# Fitting a Minibinder to the Surface of LptB

The surface this binder covers is built from helices and loops, with aromatic and aliphatic side chains interspersed with charges and exposed backbone. It belongs to LptB, the ATP-binding protein of the lipopolysaccharide export system. Our 68-residue minibinder meets it with two helices and the loop between them.

Target sequence: MASLSSPSSIARASEVPVLQARNVTLRFGGVTALADVGIEVRDNELLAIIGPNGAGKSSLMNVLSGFYQPQQGDVHYRAHDIKGRAVHEIARDGVVRTFQGTHLFSNMSVLDNILVGRYCKMRSSLAQAFLYFPWTQREETLHREAAEEIIDFLEIENIRHQPVGALGYGLRKRVDLGRALAMDPKVLLMDEPMAGMNTEEKEDLARFIIDVREAKRIPVVLVEHDMGVVMDLADRVAVLDFGRKIADGTPAQVQADPAVIQAYLGAAA

Starting binder: MSKSTIVKFLIAALKTQRSMVLYAMSKVLMSDSEDDEEIREELEEIHLKVKKAIEEAEKLYKKLKAKE

Structure prediction before any mutation:
């Protein structure tokens, strides 16, 4: 018997945000990086976080991913408080962040780099199962199959055996996305993934980011500086300025917001 | 037990060690310490050595099977 539920009932069942920061204040000594910031990430959503340099974008990303512990406020993954949890536990539960390619193993192949992501989910108590060769061989086969599916999804089949250090910048960023996908994310956090790219490379990566959200149905949080690229990709935009959220709405609403325009004009001056 | 069978067991053991190295790499990936750069380089070298050992053991296995 087919379900009688409508698309709206599915949306209501997931009304709890995938990831939520509430009343977050983050200080480093006397410097306040975030002041009373609230933000939520919804299912089936690409949320962009933008703002001038120094606005607190990276600090907010670090709070959401567990790298920074705020002095005030809380952070929830679904209904579960994740403040105080270790970064690897948060990632294993599904809150996965890309690392801008600096953690790629340059002399290892594309396939092997992506494969590393499969092992991030393994609990330390299960590591002792490596002593049982038949189970280890089966697990390794399954991980390699998952990595190959990601390689096909990202259209990098032709370079799967090449060392990552031999790749151009755009392809390295695609491999970094692949490794993050191998971690089986329930929400994907991307910190300036297009920084340093030419127009063609940005368009290529943007297509794969859209494919992640739409085909794999993974919510995406995207931190970027460039408003233009963000306005074409995002379902919703949050703007930070001086550690405060000054706008949160559709791309059209944010683009027209006088406070947002003033924040970018002030930075340029 | 045939020589090829013994080498087959060696290959399985080496593949287990490769999985253990990949697991160690995954834990260093989740760390953001400056000291981790040296550890990543050392783990990368270990991974490459294990991968090469597997390749050589597989070549030996094929030689032994060809004689059987």
């Amino acid at each position: 018997m087919a379900s009688l539920s409508s698309p709206s009932s599915i949306a209501r069942a997931s009304e709890v945000p995938v990831l939520q920061a509430r009343n977050v204040t983050l200080r480093f000594g006397g410097v306040t990086a975030l002041a009373d910031v609230g933000i939520e990430v919804r299912d089936n959503e690409l949320l962009a976080i933008i703002g001038p340099n120094g606005a607190g974008k990276s600090s907010l990303m670090n709070v959401l991913s567990g790298f920074y512990q705020p002095q005030q406020g809380d952070v929830h993954y679904r209904a579960h408080d994740i403040k105080g949890r270790a970064v690897h536990e948060i990632a294993r539960d599904g809150v996965v962040r890309t690392f801008q390619g600096t953690h790629l193993f340059s002399n290892m192949s594309v396939l092997d780099n992506i494969l590393v992501g499969r092992y991030c989910k393994m609990r330390s108590s299960l590591a002792q199962a490596f002593l049982y060769f038949p189970w280890t061989q089966r697990e390794e086969t399954l991980h390699r199959e998952a990595a190959e599916e990601i390689i096909d999804f990202l259209e990098i089949e032709n370079i799967r055996h090449q060392p990552v250090g031999a790749l151009g910048y755009g392809l390295r960023k695609r491999v970094d996305l692949g490794r993050a996908l191998a971690m089986d994310p329930k929400v994907l956090l991307m910190d300036e993934p297009m920084a340093g790219m030419n127009t063609e490379e940005k368009e290529d990566l943007a297509r794969f980011i859209i494919d992640v959200r739409e085909a794999k149905r993974i919510p995406v949080v995207l931190v970027e500086h460039d408003m233009g690229v963000v306005m074409d990709l995002a379902d919703r935009v949050a703007v930070l300025d001086f550690g405060r959220k000054i706008a949160d709405g559709t791309p059209a609403q944010v683009q027209a917001d006088p406070a947002v325009i003033q924040a970018y004009l002030g930075a340029a001056a | 037990m045939s020589k090829s069978t013994i080498v087959k067991f060696l290959i399985a053991a080496l593949k287990t060690q490769r999985s253990m190295v990949l697991y160690a790499m995954s834990k260093v990936l989740m760390s953001d310490s400056e000291d981790d750069e040296e550890i990543r380089e050392e783990l990368e070298e270990i991974h490459l050595k294990v991968k090469k050992a597997i390749e050589e053991a597989e070549k030996l296995y094929k030689k032994l099977k060809a004689k059987e």

Every structure and outcome here is computed, and none has been tested by experiment. Each candidate is made from the best design so far, called the reference, and compared with it. All swaps are in the binder.

## 1. Positions 19, 20, 44 and 51

Should Ser19 to Pro, Met20 to Phe, Glu44 to Asp and Lys51 to Arg go into affinity maturation? No; together they are predicted to undermine binding.

Proline loses serine's hydrogen bond to target Tyr119 and may strain the first helix. The shorter Asp44 no longer reaches target Met108, and Arg51 gives up a salt bridge to target Asp112. Phe20 gains packing, but we cannot separate the effects of these swaps.

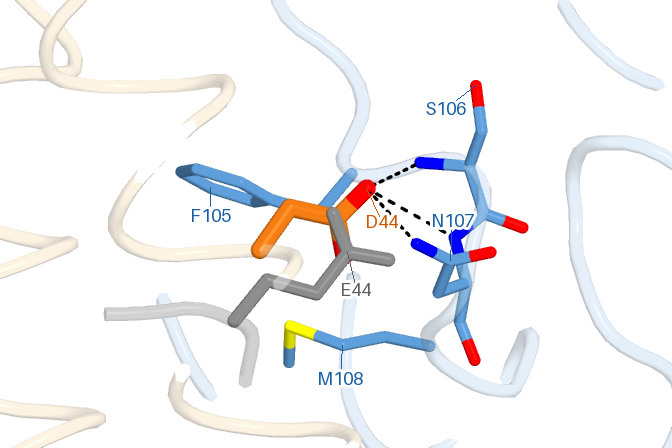
Glu44 to Asp beside target Phe105, Ser106, Asn107 and Met108, with the old side chain gray, the new one orange and the target's residues blue. These views use one predicted model apiece and draw its polar contacts as dashes; the description keeps to bonds found in a majority of the models.

## 2. Position 27

Does Lys27 to Arg weaken or strengthen the association? In the prediction it does neither, so the reference stays.

Lysine hydrogen-bonds to the backbone of target Met122 but sits near the like charge of target Arg92. Arginine leaves both to rest against target His88, plausibly an even trade.

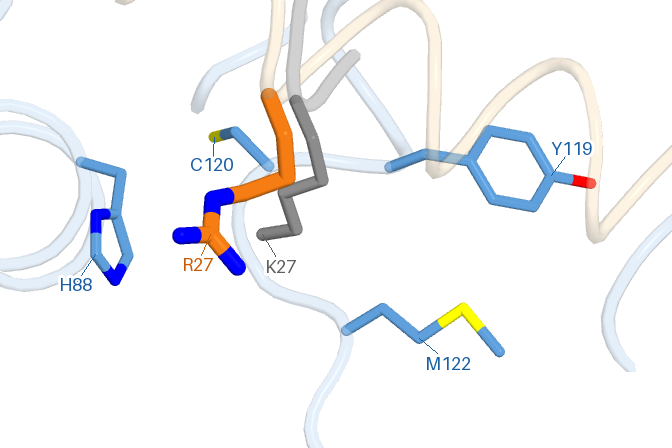
Lys27 to Arg with target His88, Tyr119, Cys120 and Met122.

## 3. Positions 18, 25 and 51

How does a candidate with Arg18 to His, Met25 to Trp and Lys51 to Ile bind? It is predicted to bind more weakly than the reference.

The salt bridges from Arg18 to target Glu140 and from Lys51 to target Asp112 disappear, although His18 hydrogen-bonds to that aspartate. Trp25 keeps target Phe105 but loses Met108 and Val116. Lost charge pairing and poorly fitting bulk may both contribute.

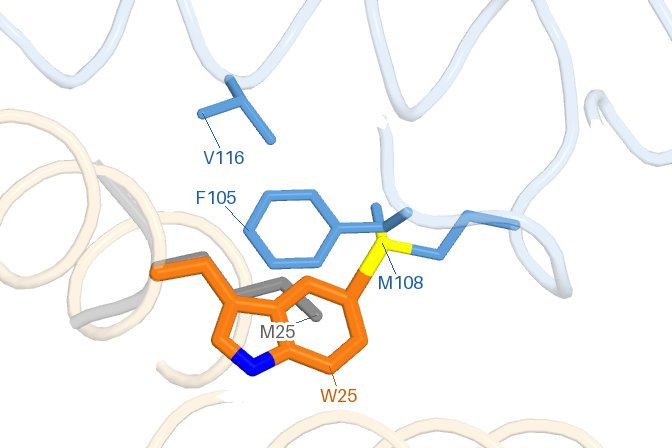
Met25 to Trp with target Phe105, Met108 and Val116.

## 4. Positions 22, 29 and 40

Should we take Leu22 to Met, Leu29 to Val and Arg40 to Leu forward? They are optional; predicted binding seems unaffected, and we keep the reference.

Met22 adds target Leu115 and Val116 to its contact with Tyr119. Val29 exchanges target Phe99 and His103 for Phe105, while Leu40 lies against target His103 and Phe105 as arginine does. The first helix also loses contact with target Phe133, perhaps offsetting any gain.

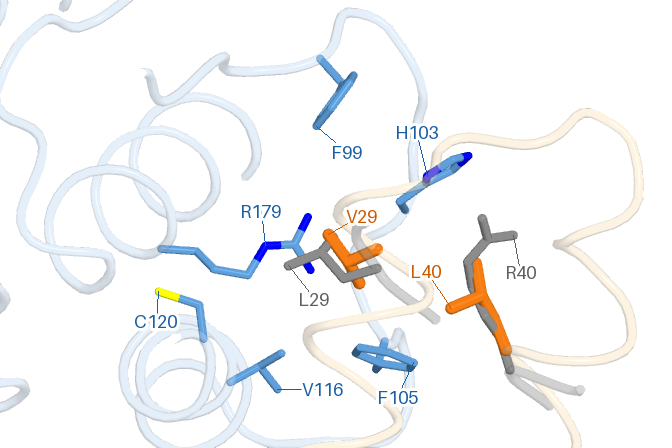
Leu29 to Val and Arg40 to Leu near target Phe99, His103, Phe105 and Arg179.

## 5. Position 25

Does Met25 to Gln loosen or tighten the complex? It is predicted to tighten it, and this candidate becomes the reference.

Glutamine touches the same target residues as methionine, Phe105, Met108 and Val116, so its own contacts do not explain the gain. Changes elsewhere may help: binder Leu22 reaches target Val116, and binder Glu44 adds hydrogen bonds to target Ser106 and Asn107, though some other contacts are lost.

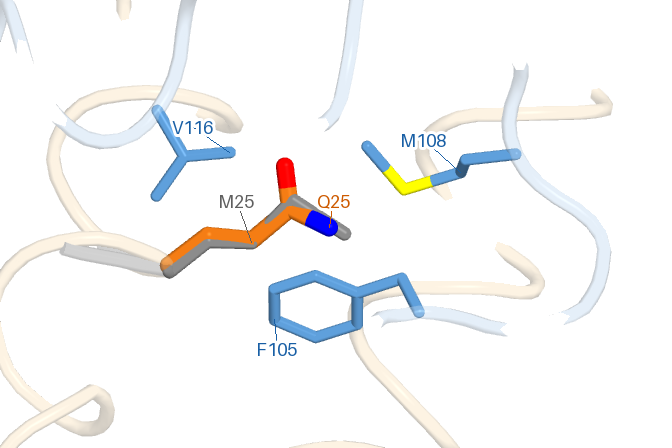
Met25 to Gln with target Phe105, Met108 and Val116.

## 6. Positions 26, 29, 30 and 32

How does binding compare after Ser26 to Ala, Leu29 to Val, Met30 to Leu and Asp32 to Asn? It is computed to be tighter, and all four swaps enter the reference.

In the binder's loop, Asp32 only grazes the target, whereas Asn32 settles against target Phe67 and Phe99 and hydrogen-bonds to His103. A neutral amide may suit those aromatic neighbors better than a charge does. Ala26 loses a hydrogen bond to the backbone of target Tyr119, Val29 trades a backbone bond to target His103 for contact with Phe105, and Leu30 shifts to target Cys120. No single swap can take the credit.

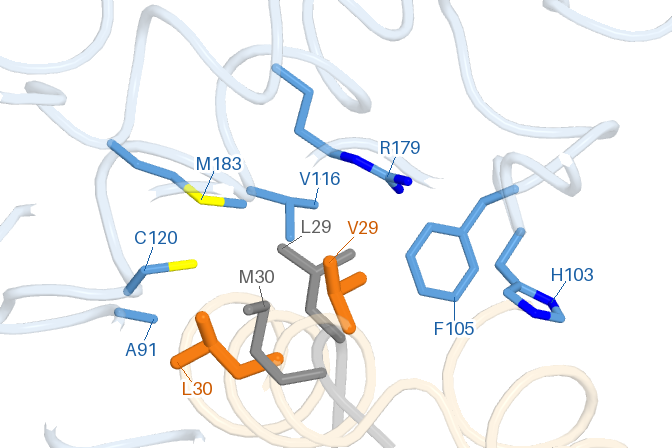
Met30 to Leu and Leu29 to Val among target Ala91, His103, Phe105, Cys120, Arg179 and Met183.

## 7. Position 22

Does Leu22 to Met belong in affinity maturation? It is optional; modelled binding hardly changes, so leucine stays.

Both side chains cover target Leu115, Val116 and Tyr119. This hydrophobic patch appears to accept either shape.

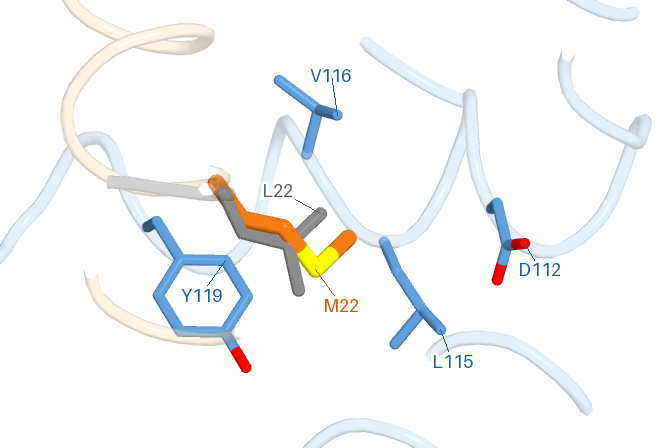
Leu22 to Met with target Asp112, Leu115, Val116 and Tyr119.

## 8. Positions 9, 31, 40 and 63

Do Phe9 to Met, Ser31 to Ala, Arg40 to Leu and Lys63 to Arg weaken or strengthen the association? They are predicted to weaken it.

Positions 9 and 63 make no lasting target contact, and position 31 only brushes target Phe67. Suspicion therefore falls on Leu40, which keeps its packing but cannot hydrogen-bond to target His103. The starting design's Arg40 lacks that bond, which may be why candidate 4 tolerates leucine.

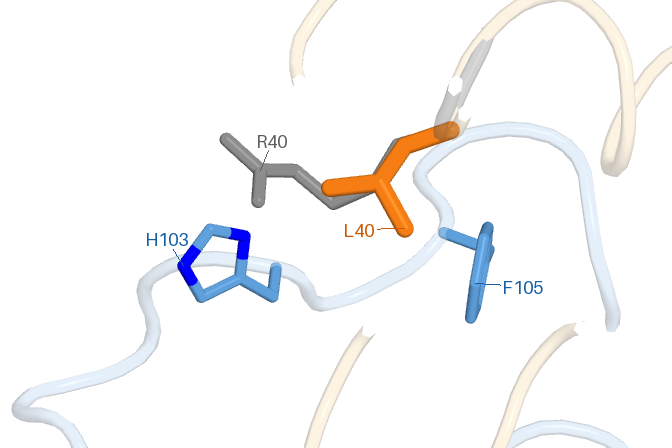
Arg40 to Leu with target His103 and Phe105.

## 9. Position 19

How does the Ser19 to Leu candidate bind? Far more weakly than the reference, according to the prediction.

Serine sits against target Tyr119 and hydrogen-bonds to it. With leucine, the binder cannot be placed reliably, so we have no new contacts to read. The site probably favors a small polar side chain, and leucine is neither small nor polar.

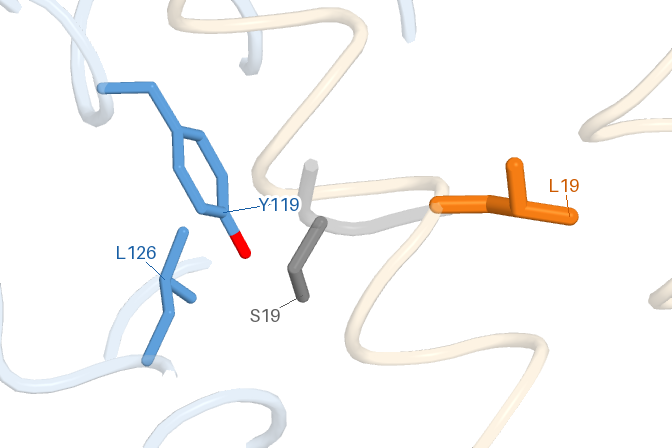
Ser19 to Leu, laid onto the earlier design's pose, with target Tyr119 and Leu126.

## 10. Position 23

Should Tyr23 to Lys be carried forward? No; it is expected to undermine binding.

Lysine keeps tyrosine's contact with target Met122 and even adds a hydrogen bond to its backbone, while binder Glu44 loses one to target Asn107. These contacts do not clearly explain the result. Perhaps a broad ring covers the methionine better than a flexible, charged chain.

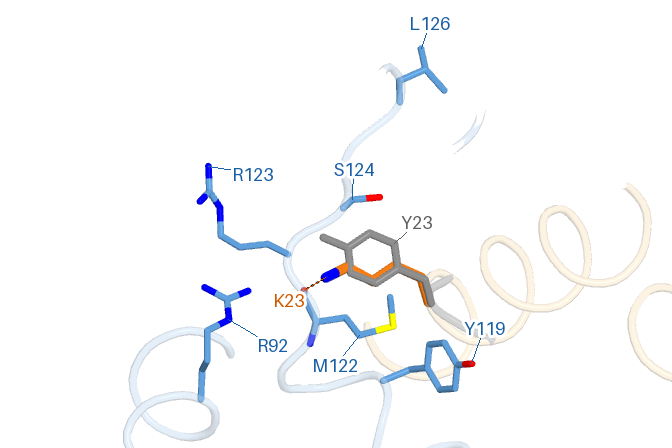
Tyr23 to Lys near target Arg92, Tyr119, Met122 and Arg123.

## 11. Position 26

Does Ala26 to Ser loosen or tighten the complex? Neither, as computed, and alanine remains.

Both residues fit against target Tyr119 and Cys120. Serine restores the bond to that tyrosine's backbone and touches target Val116, while binder Glu44 loses a bond to target Asn107. Small size may matter more here than the hydroxyl.

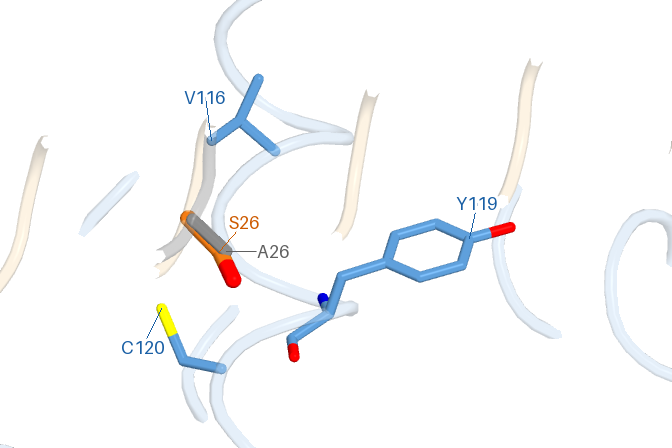
Ala26 to Ser with target Val116, Tyr119 and Cys120.

## 12. Positions 12, 19, 20 and 44

How does binding compare after Ala12 to Gln, Ser19 to Asn, Met20 to Phe and Glu44 to Arg? It is predicted to be far weaker, and no dependable bound arrangement emerges.

In the reference, Glu44 hydrogen-bonds to the backbone of target Ser106, Asn107 and Met108. A carboxylate suits backbone NH groups, whereas arginine is itself a donor. Yet Asn19 also enlarges the sensitive position beside target Tyr119, and positions 12 and 20 border target Phe133 and Leu126, so the cause remains open.

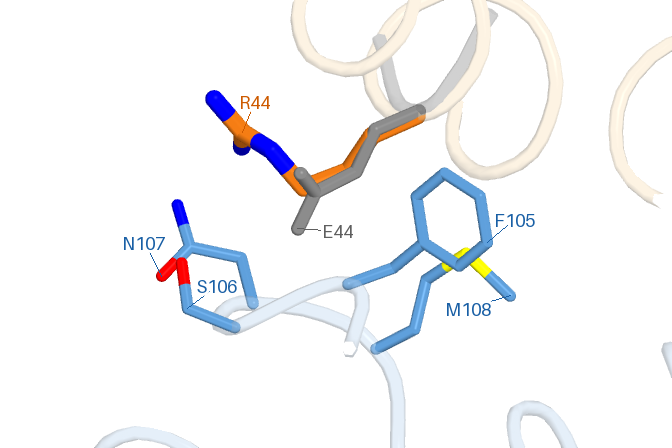
Glu44 to Arg with target Phe105, Ser106, Asn107 and Met108.

## 13. Positions 12, 22, 32 and 44

Should Ala12 to Leu, Leu22 to Ile, Asn32 to Trp and Glu44 to Arg go into affinity maturation? No; predicted binding suffers greatly, and the binder's placement is again uncertain.

Arg44 recurs, but so does a larger residue at position 12, next to target Phe133. Ile22 changes the branching against target Leu115, Val116 and Tyr119, and Trp32 replaces the amide that bonds to target His103. Any of these could contribute.

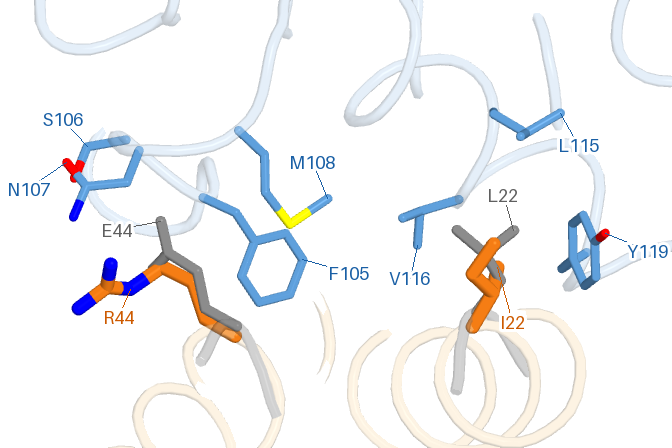
Glu44 to Arg and Leu22 to Ile with target Phe105 through Met108, Leu115, Val116 and Tyr119.

## 14. Positions 15, 18 and 40

Do Lys15 to Tyr, Arg18 to Val and Arg40 to Val weaken or strengthen the association? They weaken the modelled association.

Tyr15 finds a new contact with target Gln137, but Val18 loses the salt bridge to target Glu140 and Val40 the hydrogen bond to target His103. Binder Ser19 also parts from target Tyr119. The added packing apparently cannot repay these polar losses.

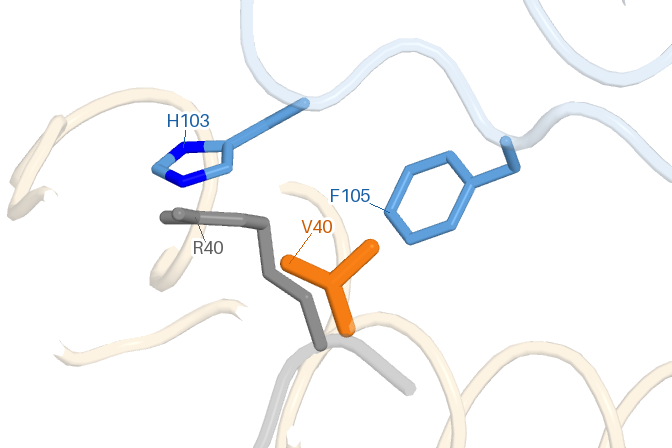
Arg40 to Val with target His103 and Phe105.

## 15. Position 40

How does a candidate with only Arg40 to Leu bind? It is predicted to bind more weakly than the reference.

Leucine keeps target Phe105 but loses both packing and hydrogen bonding with target His103. Binder Val29 also slips from target Arg179. Isolating the swap supports our suspicion about candidate 8.

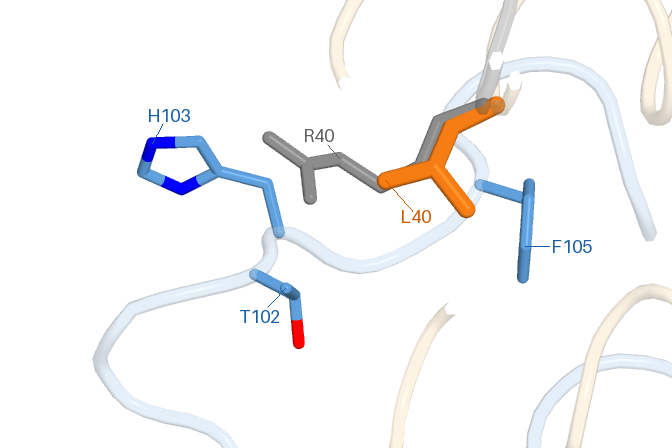
Arg40 to Leu with target Thr102, His103 and Phe105.

## 16. Positions 27, 47 and 53

Should we take Lys27 to Arg, His47 to Phe and Ala53 to Gln forward? Yes; they are predicted to boost binding, and all three join the reference.

Arg27 escapes the like charge of target Arg92 and hydrogen-bonds to target His88. Phe47 stays against target Met108 and Asp112, losing histidine's bond to the aspartate but perhaps suiting the methionine better. Gln53 makes no lasting contact, while binder Leu30 gains target Ala91 and Met183. Arg27 alone is neutral in candidate 2, so we can credit only the combination.

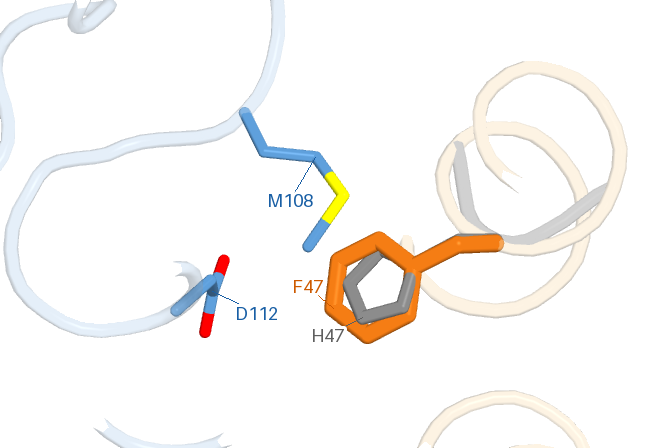
His47 to Phe with target Met108 and Asp112.

## 17. Position 16

Does Thr16 to Ser weaken or strengthen the association? It is computed to do neither, and threonine stays.

Both residues rest against target Phe133, suggesting that threonine's extra methyl group adds little.

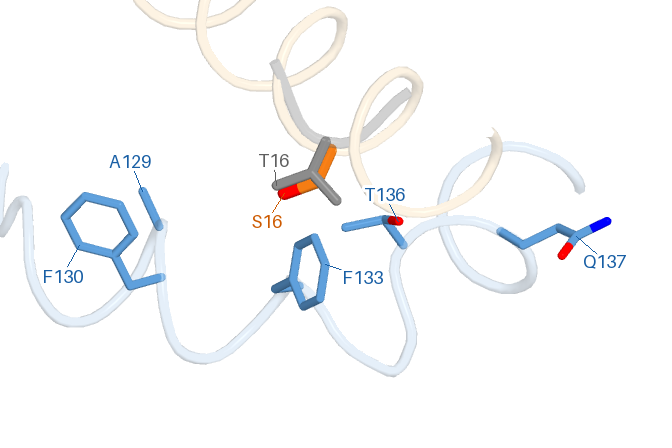
Thr16 to Ser near target Ala129, Phe130, Phe133 and Thr136.

## What this surface asks of a binder

The best design is candidate 16, which is predicted to be far better than the start and has a confidently modelled interface. It carries Gln25, Ala26, Arg27, Val29, Leu30, Asn32, Phe47 and Gln53.

Final binder: MSKSTIVKFLIAALKTQRSMVLYAQARVVLSNSEDDEEIREELEEIFLKVKKQIEEAEKLYKKLKAKE

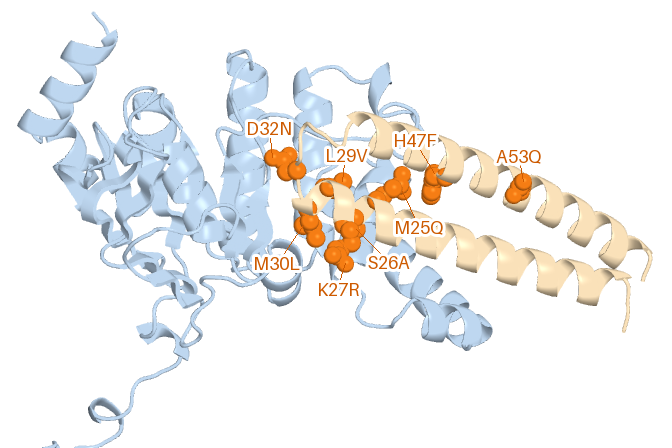
The whole final complex, with the target pale blue, the binder pale orange and side chains that differ from the start as orange spheres.

Along the binder's first helix, the predictions favor Arg18 paired with target Glu140, a small polar Ser19 against target Tyr119, leucine or methionine at 22, and tyrosine over lysine at 23. They prefer glutamine at 25 despite its hydrophobic neighbors, and accept alanine or serine at 26. Arg27, aliphatic residues at 29 and 30, and the loop's neutral Asn32 are supported as parts of combinations.

On the second helix, they favor Arg40 bonded to target His103. Grouped swaps also point to Glu44 holding the target's backbone from Ser106 to Met108, Phe47 against target Met108, and Lys51 paired with target Asp112.

The predictions argue most directly against leucine at 19 or 40 and lysine at 23. With less certainty, they discourage proline or asparagine at 19, tryptophan at 25, shortening Glu44 or reversing its charge, and trading salt bridges for hydrophobic side chains.